Biochemist: This site on a sulfotransferase domain-containing protein from Devosia sp. mixes oily and aromatic side chains with charged ones, many on loops. How does a helical minibinder cover such a surface without leaving polar groups stranded away from water?

The target sequence is: MTTAPVVWLASYPRSGNTFLRTIIYHCFGVRSASVYRQDLGELGVGDLVGHIEHGPDGSIDFGDAPVRLIKTHAPPQDDRPAIYIIRDGRAATTSLYEFYKRRVPLHDIIEGWRFGTWRDHLRRWKPLERPSTLFLRYEDIVADTAGTVDAVAKYLNLTPRSYSVPSREQLARADGQWIRSETTRRTELEGADLQRFWEINGKAMESYGYARLAGPSEPARLT

The 90-residue starting binder is: DDEEEFEEILKEVKELMQKIKKFFKENGDKLKSSSGSNYVKTFKFLLKQFEYFLKNKNGDYEDDIIILKFILDDLEALLFFLEYFNYDID

This is the structural model for those sequences.
């Protein structure tokens, strides 16, 4: 009757949290929940992700799961183990603007209106220093999904049952709200917004290995 | 109708804020002995976000509904932490 440990799946918004949840479900058979009751509310997407819905009383039934995985974008609430996902702050910021259907001004997102700034999220989590914390990069998850599966397997002490995951295109077709990041028009940080982004986040961006340059597709020019 | 949806969500936000304030009043001793300061800091941040929303809402219900729904989500997440995990530890 041992209660399985909680492990947070933590990230700034739009940093690949749902994709990681999908990988974990398909590769390990482990479902996950979210602190947000409305997360993945559409039928079909939740099944692909392995999402566990809140019960009527707000509780979450993890059944006999070996670990209780819970997505959050909040600051750390306790010292429990976590998997932290980072993404290039420029990409996460513009993705969040598009996720809000451009209804929240880009300036307000940059200033940290809802979740704090990208920098503040990292300052609060300190994912490279925090005990019992697995640090992942969105860019690595996409480029080397098998390597990500191995890192998660070691961290959770689980054996993968598969290395096959639905493609990001398959996930995007199933859910246009939470996974679709491919719009007909791509938002880029420019001008005063880009300058302000770097004023706030620049030291953190560089310390985590994200090069300073204009253009959303240009980080490789700086490596 | 967007005006009706806005008023419903606004009412729900205010009710959740009062529920969380009541929770802190009734359970303050338990929260002092744990990571409870993080919950209090989170609530203060959400109150500031709500105050900012009230000051800066533009009267376009569609835009205001979007912002208000996010405040509601964050209040529900805080209540989840307070009810599900904090009391499970005691």
């Amino acid at each position: 009757m041992t209660t399985a440990p909680v492990v947070w799946l933590a990230s700034y918004p739009r940093s690949g949290n749902t994709f990681l949840r999908t990988i974990i479900y398909h590769c390990f058979g482990v479902r996950s929940a979210s602190v947000y009751r409305q997360d993945l509310g559409e039928l079909g997407v939740g099944d692909l992700v392995g999402h566990i819905e809140h019960g009527p009383d707000g509780s979450i039934d993890f059944g006999d799961a070996p670990v209780r995985l819970i997505k959050t974008h909040a600051p750390p609430q306790d010292d429990r183990p976590a998997i932290y996902i980072i993404r290039d702050g420029r990409a996460a910021t513009t993705s969040l603007y598009e996720f809000y259907k451009r209804r929240v001004p880009l300036h307000d997102i940059i200033e940290g209106w809802r979740f704090g700034t990208w920098r503040d999220h990292l300052r609060r989590w300190k994912p490279l220093e925090r005990p019992s914390t697995l640090f992942l990069r969105y860019e690595d998850i996409v480029a080397d999904t098998a390597g990500t599966v191995d890192a998660v397997a070691k961290y959770l002490n689980l054996t993968p049952r598969s290395y096959s995951v639905p493609s990001r295109e398959q996930l995007a077709r199933a859910d246009g709200q939470w996974i679709r990041s491919e719009t007909t028009r791509r938002t880029e940080l420019e001008g005063a917004d880009l300058q302000r982004f770097w004023e706030i986040n620049g030291k953190a961006m560089e310390s985590y290995g994200y090069a300073r340059l204009a253009g959303p597709s240009e980080p490789a020019r700086l490596t | 109708d967007d005006e009706e949806e806005f008023e419903e969500i606004l009412k729900e936000v205010k009710e959740l804020m009062q529920k969380i304030k009541k929770f802190f009043k009734e359970n303050g001793d338990k929260l002092k002995s744990s990571s409870g300061s993080n919950y209090v800091k989170t609530f203060k941040f959400l109150l500031k976000q709500f105050e900012y929303f009230l000051k800066n809402k533009n009267g376009d219900y569609e835009d205001d509904i979007i912002i208000l729904k996010f405040i509601l989500d964050d209040l529900e997440a805080l209540l989840f932490f307070l009810e599900y995990f904090n009391y499970d530890i005691d």

Structural biologist: All the structures and binding outcomes here are computed, not measured.

Biochemist: The first trial changes binder Glu62 to Trp and Ile67 to Phe. Is this a stronger or weaker binder than the start?

Structural biologist: Weaker, by prediction, so the start remains the running best. In binder helix 3, Glu62's salt bridge to target Arg103 disappears, and the tryptophan finds no lasting partner. Binder residue 67 moves from target Trp113 to Arg103, and the pose shifts. Either edit could be responsible.

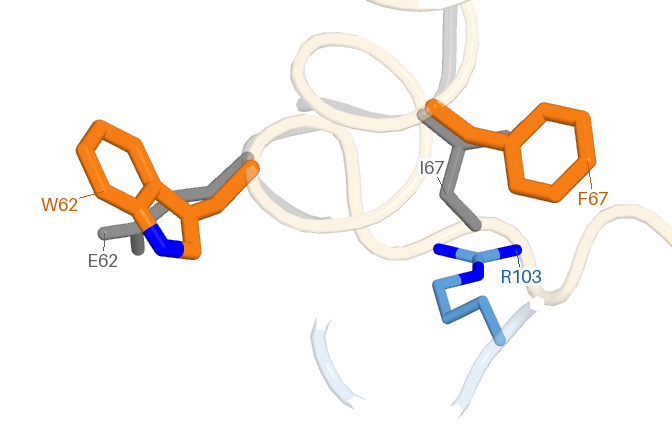
Binder Glu62 to Trp and Ile67 to Phe near target Arg103, with the old binder overlaid on the new pose, old side chains gray, new ones orange and target residues blue. In every panel, a dashed line is a polar contact in that particular model; some don't hold up in repeat predictions, and the text doesn't count them.

Biochemist: True or false: changing binder Asn38 to Ala and Tyr84 to Gln loosens binding.

Structural biologist: False; predicted binding is roughly equal. Binder Asn38, in helix 2, only grazes target Pro76 and Gln77, and alanine loses that touch. In helix 3, binder Tyr84 rests against target Ser59 and hydrogen-bonds to the Ile60 backbone, whereas glutamine just brushes target Arg80. As with any tie, the running best stays.

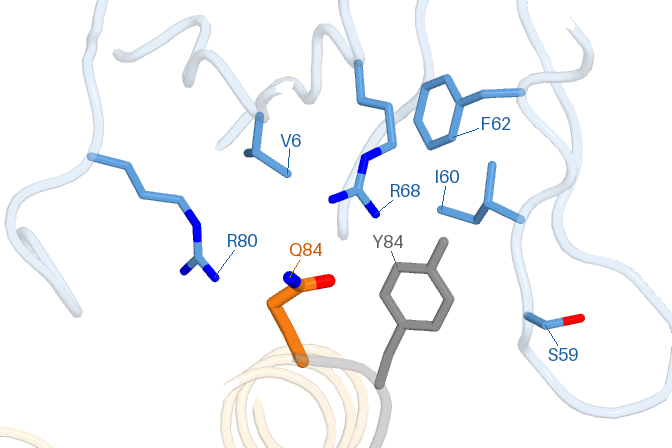
Binder Tyr84 to Gln, with target Ser59, Ile60, Arg68 and Arg80.

Biochemist: Does binder Glu12 to Met enhance affinity over the running best?

Structural biologist: No, computed affinity is comparable. Neither side chain at this helix 1 position steadily contacts the target.

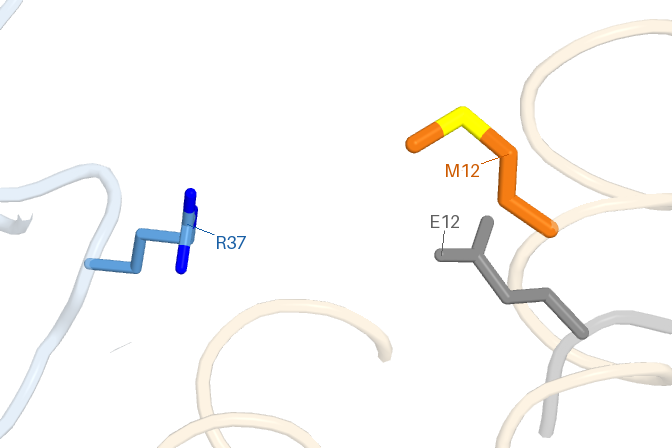
Binder Glu12 to Met, with target Arg37.

Biochemist: Does Ser35 to Asn make the binder stronger or weaker?

Structural biologist: Neither, it is predicted to be about on par. From helix 2, serine and asparagine alike only skim target Gln77 and Asp78.

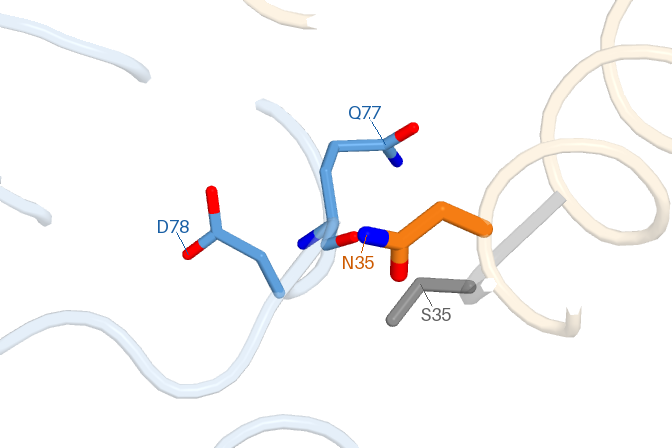
Binder Ser35 to Asn beside target Gln77 and Asp78.

Biochemist: True or false: with Ile66 changed to Phe, the binder holds less tightly.

Structural biologist: False; it is predicted to bind more tightly and becomes the running best. From helix 3, isoleucine leans on target Arg103, while the ring also reaches Tyr100 and Lys101. Binder Phe70 gains contact with target Phe99 too. The broad, flat ring may help by covering more of this patch, though that need not be the only way to hold it.

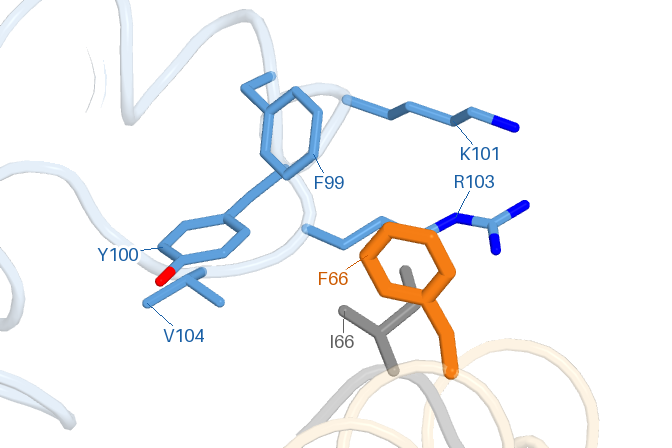
Binder Ile66 to Phe, with target Phe99, Tyr100, Lys101 and Arg103.

Biochemist: Do binder Thr42 to Gln and Ile67 to Leu together enhance affinity?

Structural biologist: No, modelled affinity is comparable. In helix 2, glutamine hydrogen-bonds to target Gln77, which threonine only grazes in the running best, but binder Asn38 loses a hydrogen bond to the backbone of target Pro76. These changes may cancel. Leucine lies against target Trp113 as isoleucine does.

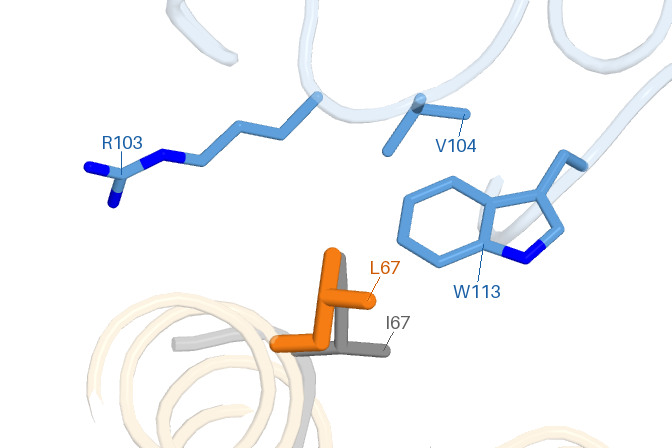
Binder Ile67 to Leu, with target Arg103, Val104 and Trp113.

Biochemist: Is the binder stronger or weaker with Ser35 to His and Phe81 to Met?

Structural biologist: Stronger, by prediction, and both edits carry forward. Binder Ser35's hydrogen bond to the backbone of target Gln77 gives way to a histidine that meets target Asp78 and bonds to the Asp79 backbone. In helix 3, methionine keeps phenylalanine's contacts with target Trp8, Val35 and Gln77 but loses Ala74. Histidine's reach or methionine's flexibility could help; this trial cannot separate them.

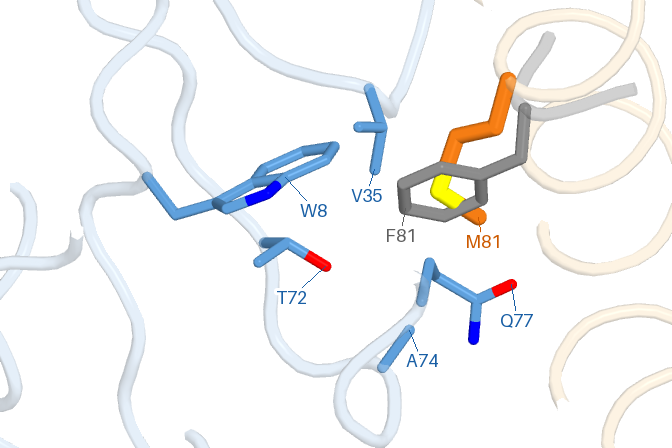
Binder Phe81 to Met, with target Trp8, Val35, Ala74 and Gln77.

Biochemist: True or false: binder Tyr39 to Ile with Phe66 to Arg binds less tightly than the running best.

Structural biologist: True, predicted binding is far weaker, so both are dropped. In helix 2, isoleucine hardly reaches target Gln77, where tyrosine sits snugly. Arginine gives up the ring's contacts with target Tyr100 and Arg103 and brings a positive charge close to Arg103, with which binder Glu62 also loses contacts. Repulsion is a plausible cause, though the lost tyrosine may contribute.

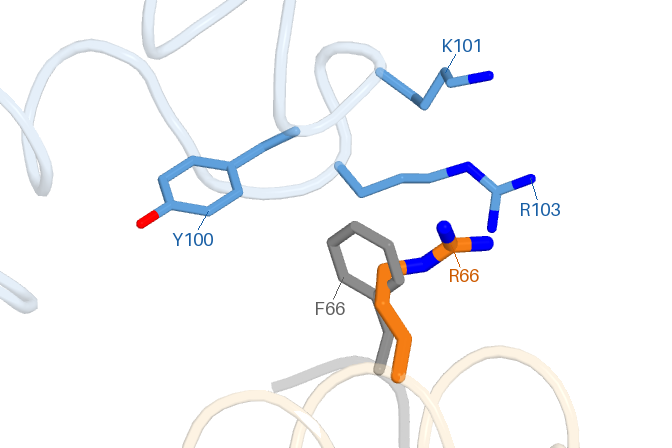
Binder Phe66 to Arg, with target Tyr100, Lys101 and Arg103.

Biochemist: Does binder Tyr84 to Trp enhance affinity?

Structural biologist: No, predicted affinity is diminished, and tyrosine stays. In the running best it hydrogen-bonds to target Arg68; tryptophan instead presses against target Val6, Arg68 and Ile70. Since glutamine is tolerated in an earlier pair of edits, the trouble may be the indole's bulk more than the lost bond.

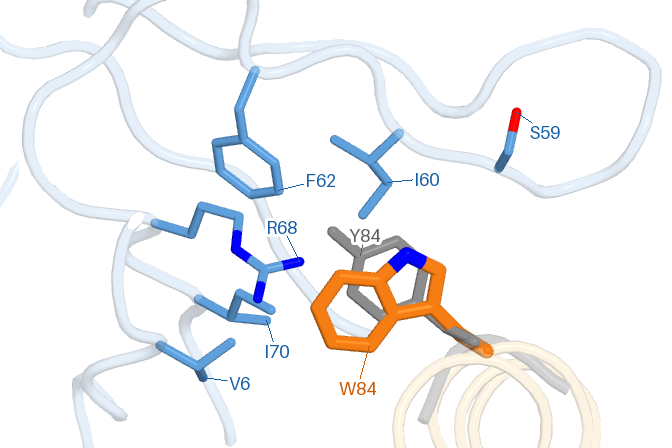
Binder Tyr84 to Trp, with target Val6, Arg68 and Ile70.

Biochemist: Does Phe80 to Trp make the binder stronger or weaker?

Structural biologist: Stronger, as computed, making it the running best. This helix 3 residue keeps its contacts with target Val35, His54 and Ile60, and adds hydrogen bonds to target His54 and the Gly58 backbone. Tryptophan offers an aromatic face plus an NH donor, which probably suits this partly polar patch. The gain comes despite losses elsewhere, including binder His35's bond to target Asp79.

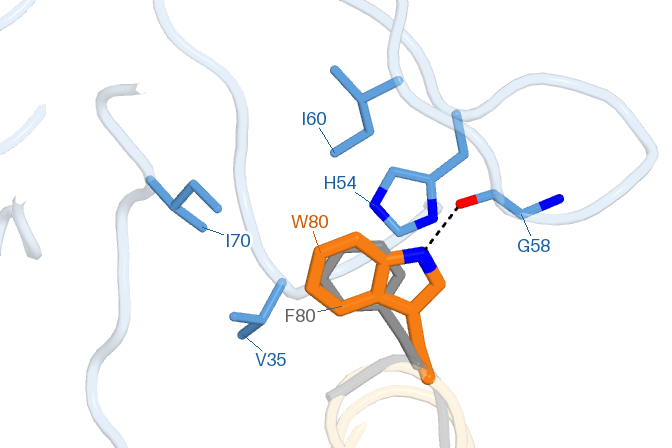
Binder Phe80 to Trp, with target Val35, His54, Gly58 and Ile60.

Biochemist: True or false: binder Lys48 to Gly loosens binding.

Structural biologist: False; binding is expected to be roughly equal. Neither residue steadily touches the target. Glycine can destabilize a helix, but no cost shows here in helix 2.

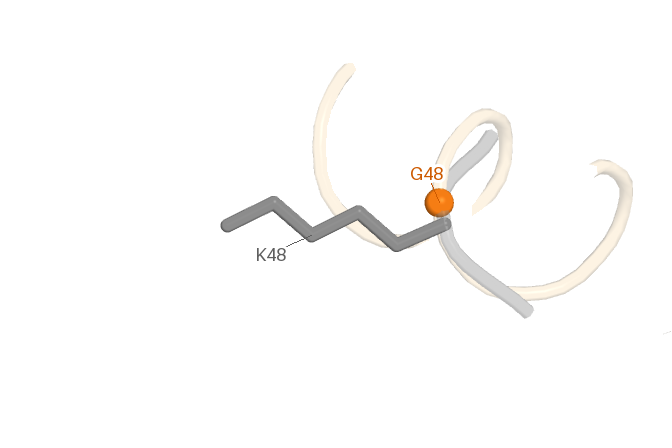
Binder Lys48 to Gly, with no target residue close enough to draw.

Biochemist: Does binder Glu62 to Ala enhance affinity?

Structural biologist: No, predicted affinity is comparable. The salt bridge to target Arg103 goes, but alanine's backbone hydrogen-bonds to that residue. The bridge seems dispensable here, so its loss alone may not explain the first trial.

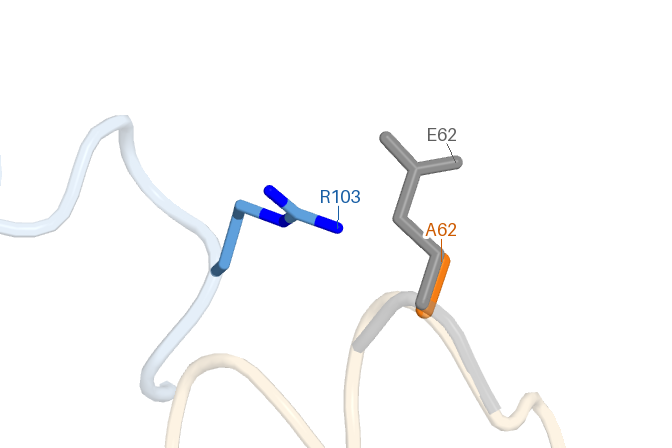
Binder Glu62 to Ala beside target Arg103.

Biochemist: Is the binder stronger or weaker with Ile67 to Val and Leu82 to Val?

Structural biologist: Neither, it is modelled as about on par. Binder Val67, though smaller, still reaches target Trp113. Binder position 82, also in helix 3, has no lasting target contact either way.

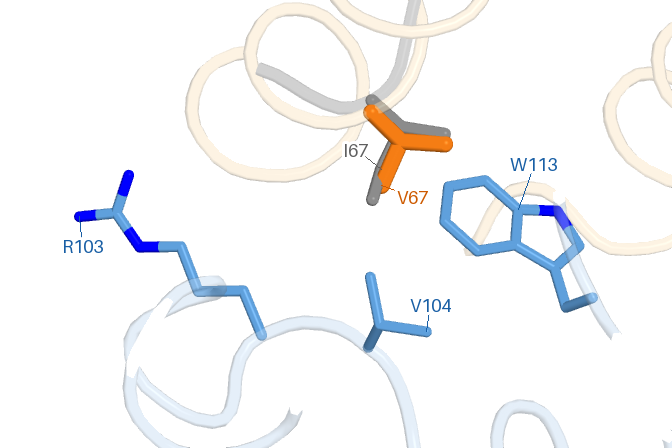
Binder Ile67 to Val, with target Arg103, Val104 and Trp113.

Biochemist: True or false: binder Phe66 to Tyr with Tyr84 to Trp binds less tightly.

Structural biologist: True, by prediction, and neither is kept. Binder Tyr66 retains target Tyr100 and Arg103 but loses Lys101. Binder Trp84 trades the hydrogen bond to target Arg68 for contact with target Asp57. That edit is already unfavorable alone, so the new tyrosine may not be to blame.

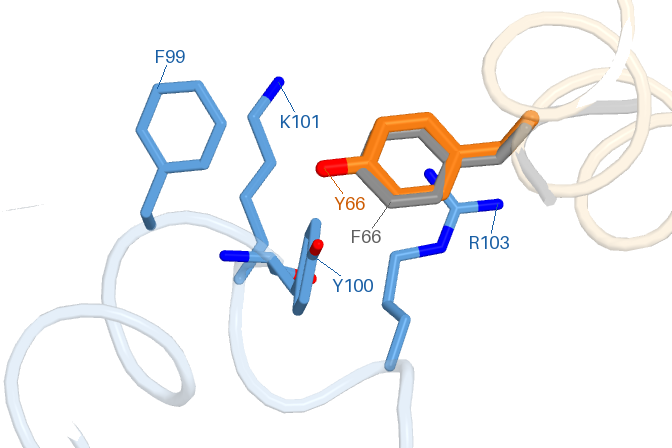
Binder Phe66 to Tyr, with target Phe99, Tyr100, Lys101 and Arg103.

Biochemist: Does binder Phe66 to Asn enhance affinity?

Structural biologist: No, computed affinity is comparable, although asparagine loses the ring's contacts with target Tyr100, Lys101 and Arg103. Binder Asp60 gains a salt bridge to target Arg103, which may compensate.

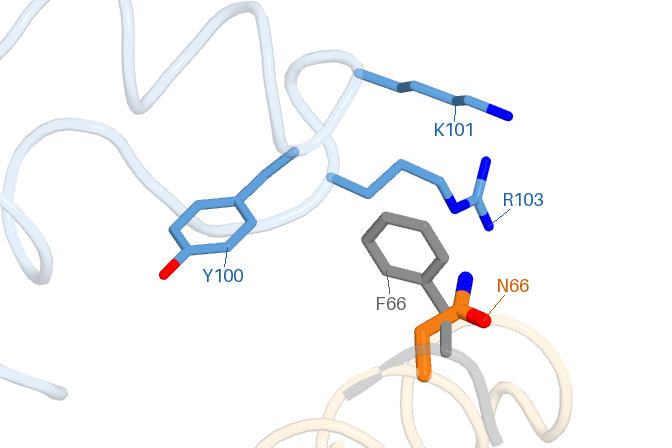
Binder Phe66 to Asn, with target Tyr100, Lys101 and Arg103.

Biochemist: Which design is best overall?

Structural biologist: The binder carrying Ser35 to His, Ile66 to Phe, Phe80 to Trp and Phe81 to Met. It is predicted to bind far better than the start, with a confidently modelled interface.

Its sequence is: DDEEEFEEILKEVKELMQKIKKFFKENGDKLKSSHGSNYVKTFKFLLKQFEYFLKNKNGDYEDDIFILKFILDDLEALLWMLEYFNYDID

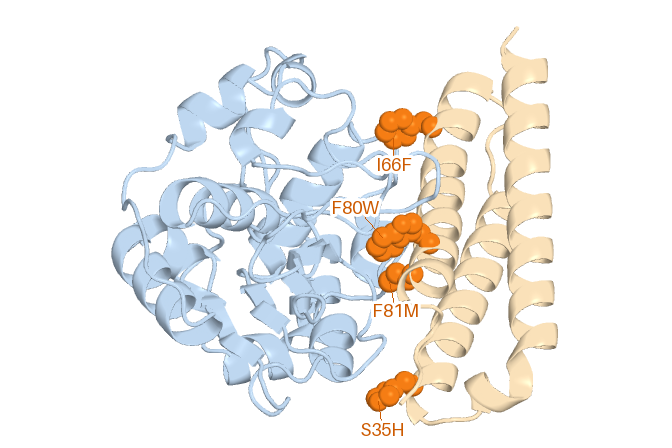
The final complex, with the target pale blue, the binder pale orange and side chains that differ from the start as orange spheres.

Biochemist: What does this target want from a binder?

Structural biologist: The predictions favor aromatic side chains along binder helix 3: Trp80 for packing and hydrogen bonding around target His54 and Gly58, and Phe66 over isoleucine beside target Tyr100 and Arg103, though asparagine does about as well. Binder His35 and Met81 are favored as a pair, near the target's Gln77 loop. Binder position 67 accepts isoleucine, leucine or valine against target Trp113.

Other contacts go untested by edits: binder Phe70 among target Phe99, Tyr100 and Trp113, binder Phe85 against target Val6 and Trp8, and salt bridges from binder Asp63 and Asp74 to target Arg103 and Arg114, respectively.

The predictions disfavor tryptophan at binder position 84. On evidence from paired edits only, they also argue against large aromatics at binder positions 62 and 67, and especially against shrinking binder Tyr39 while putting a positive charge beside target Arg103.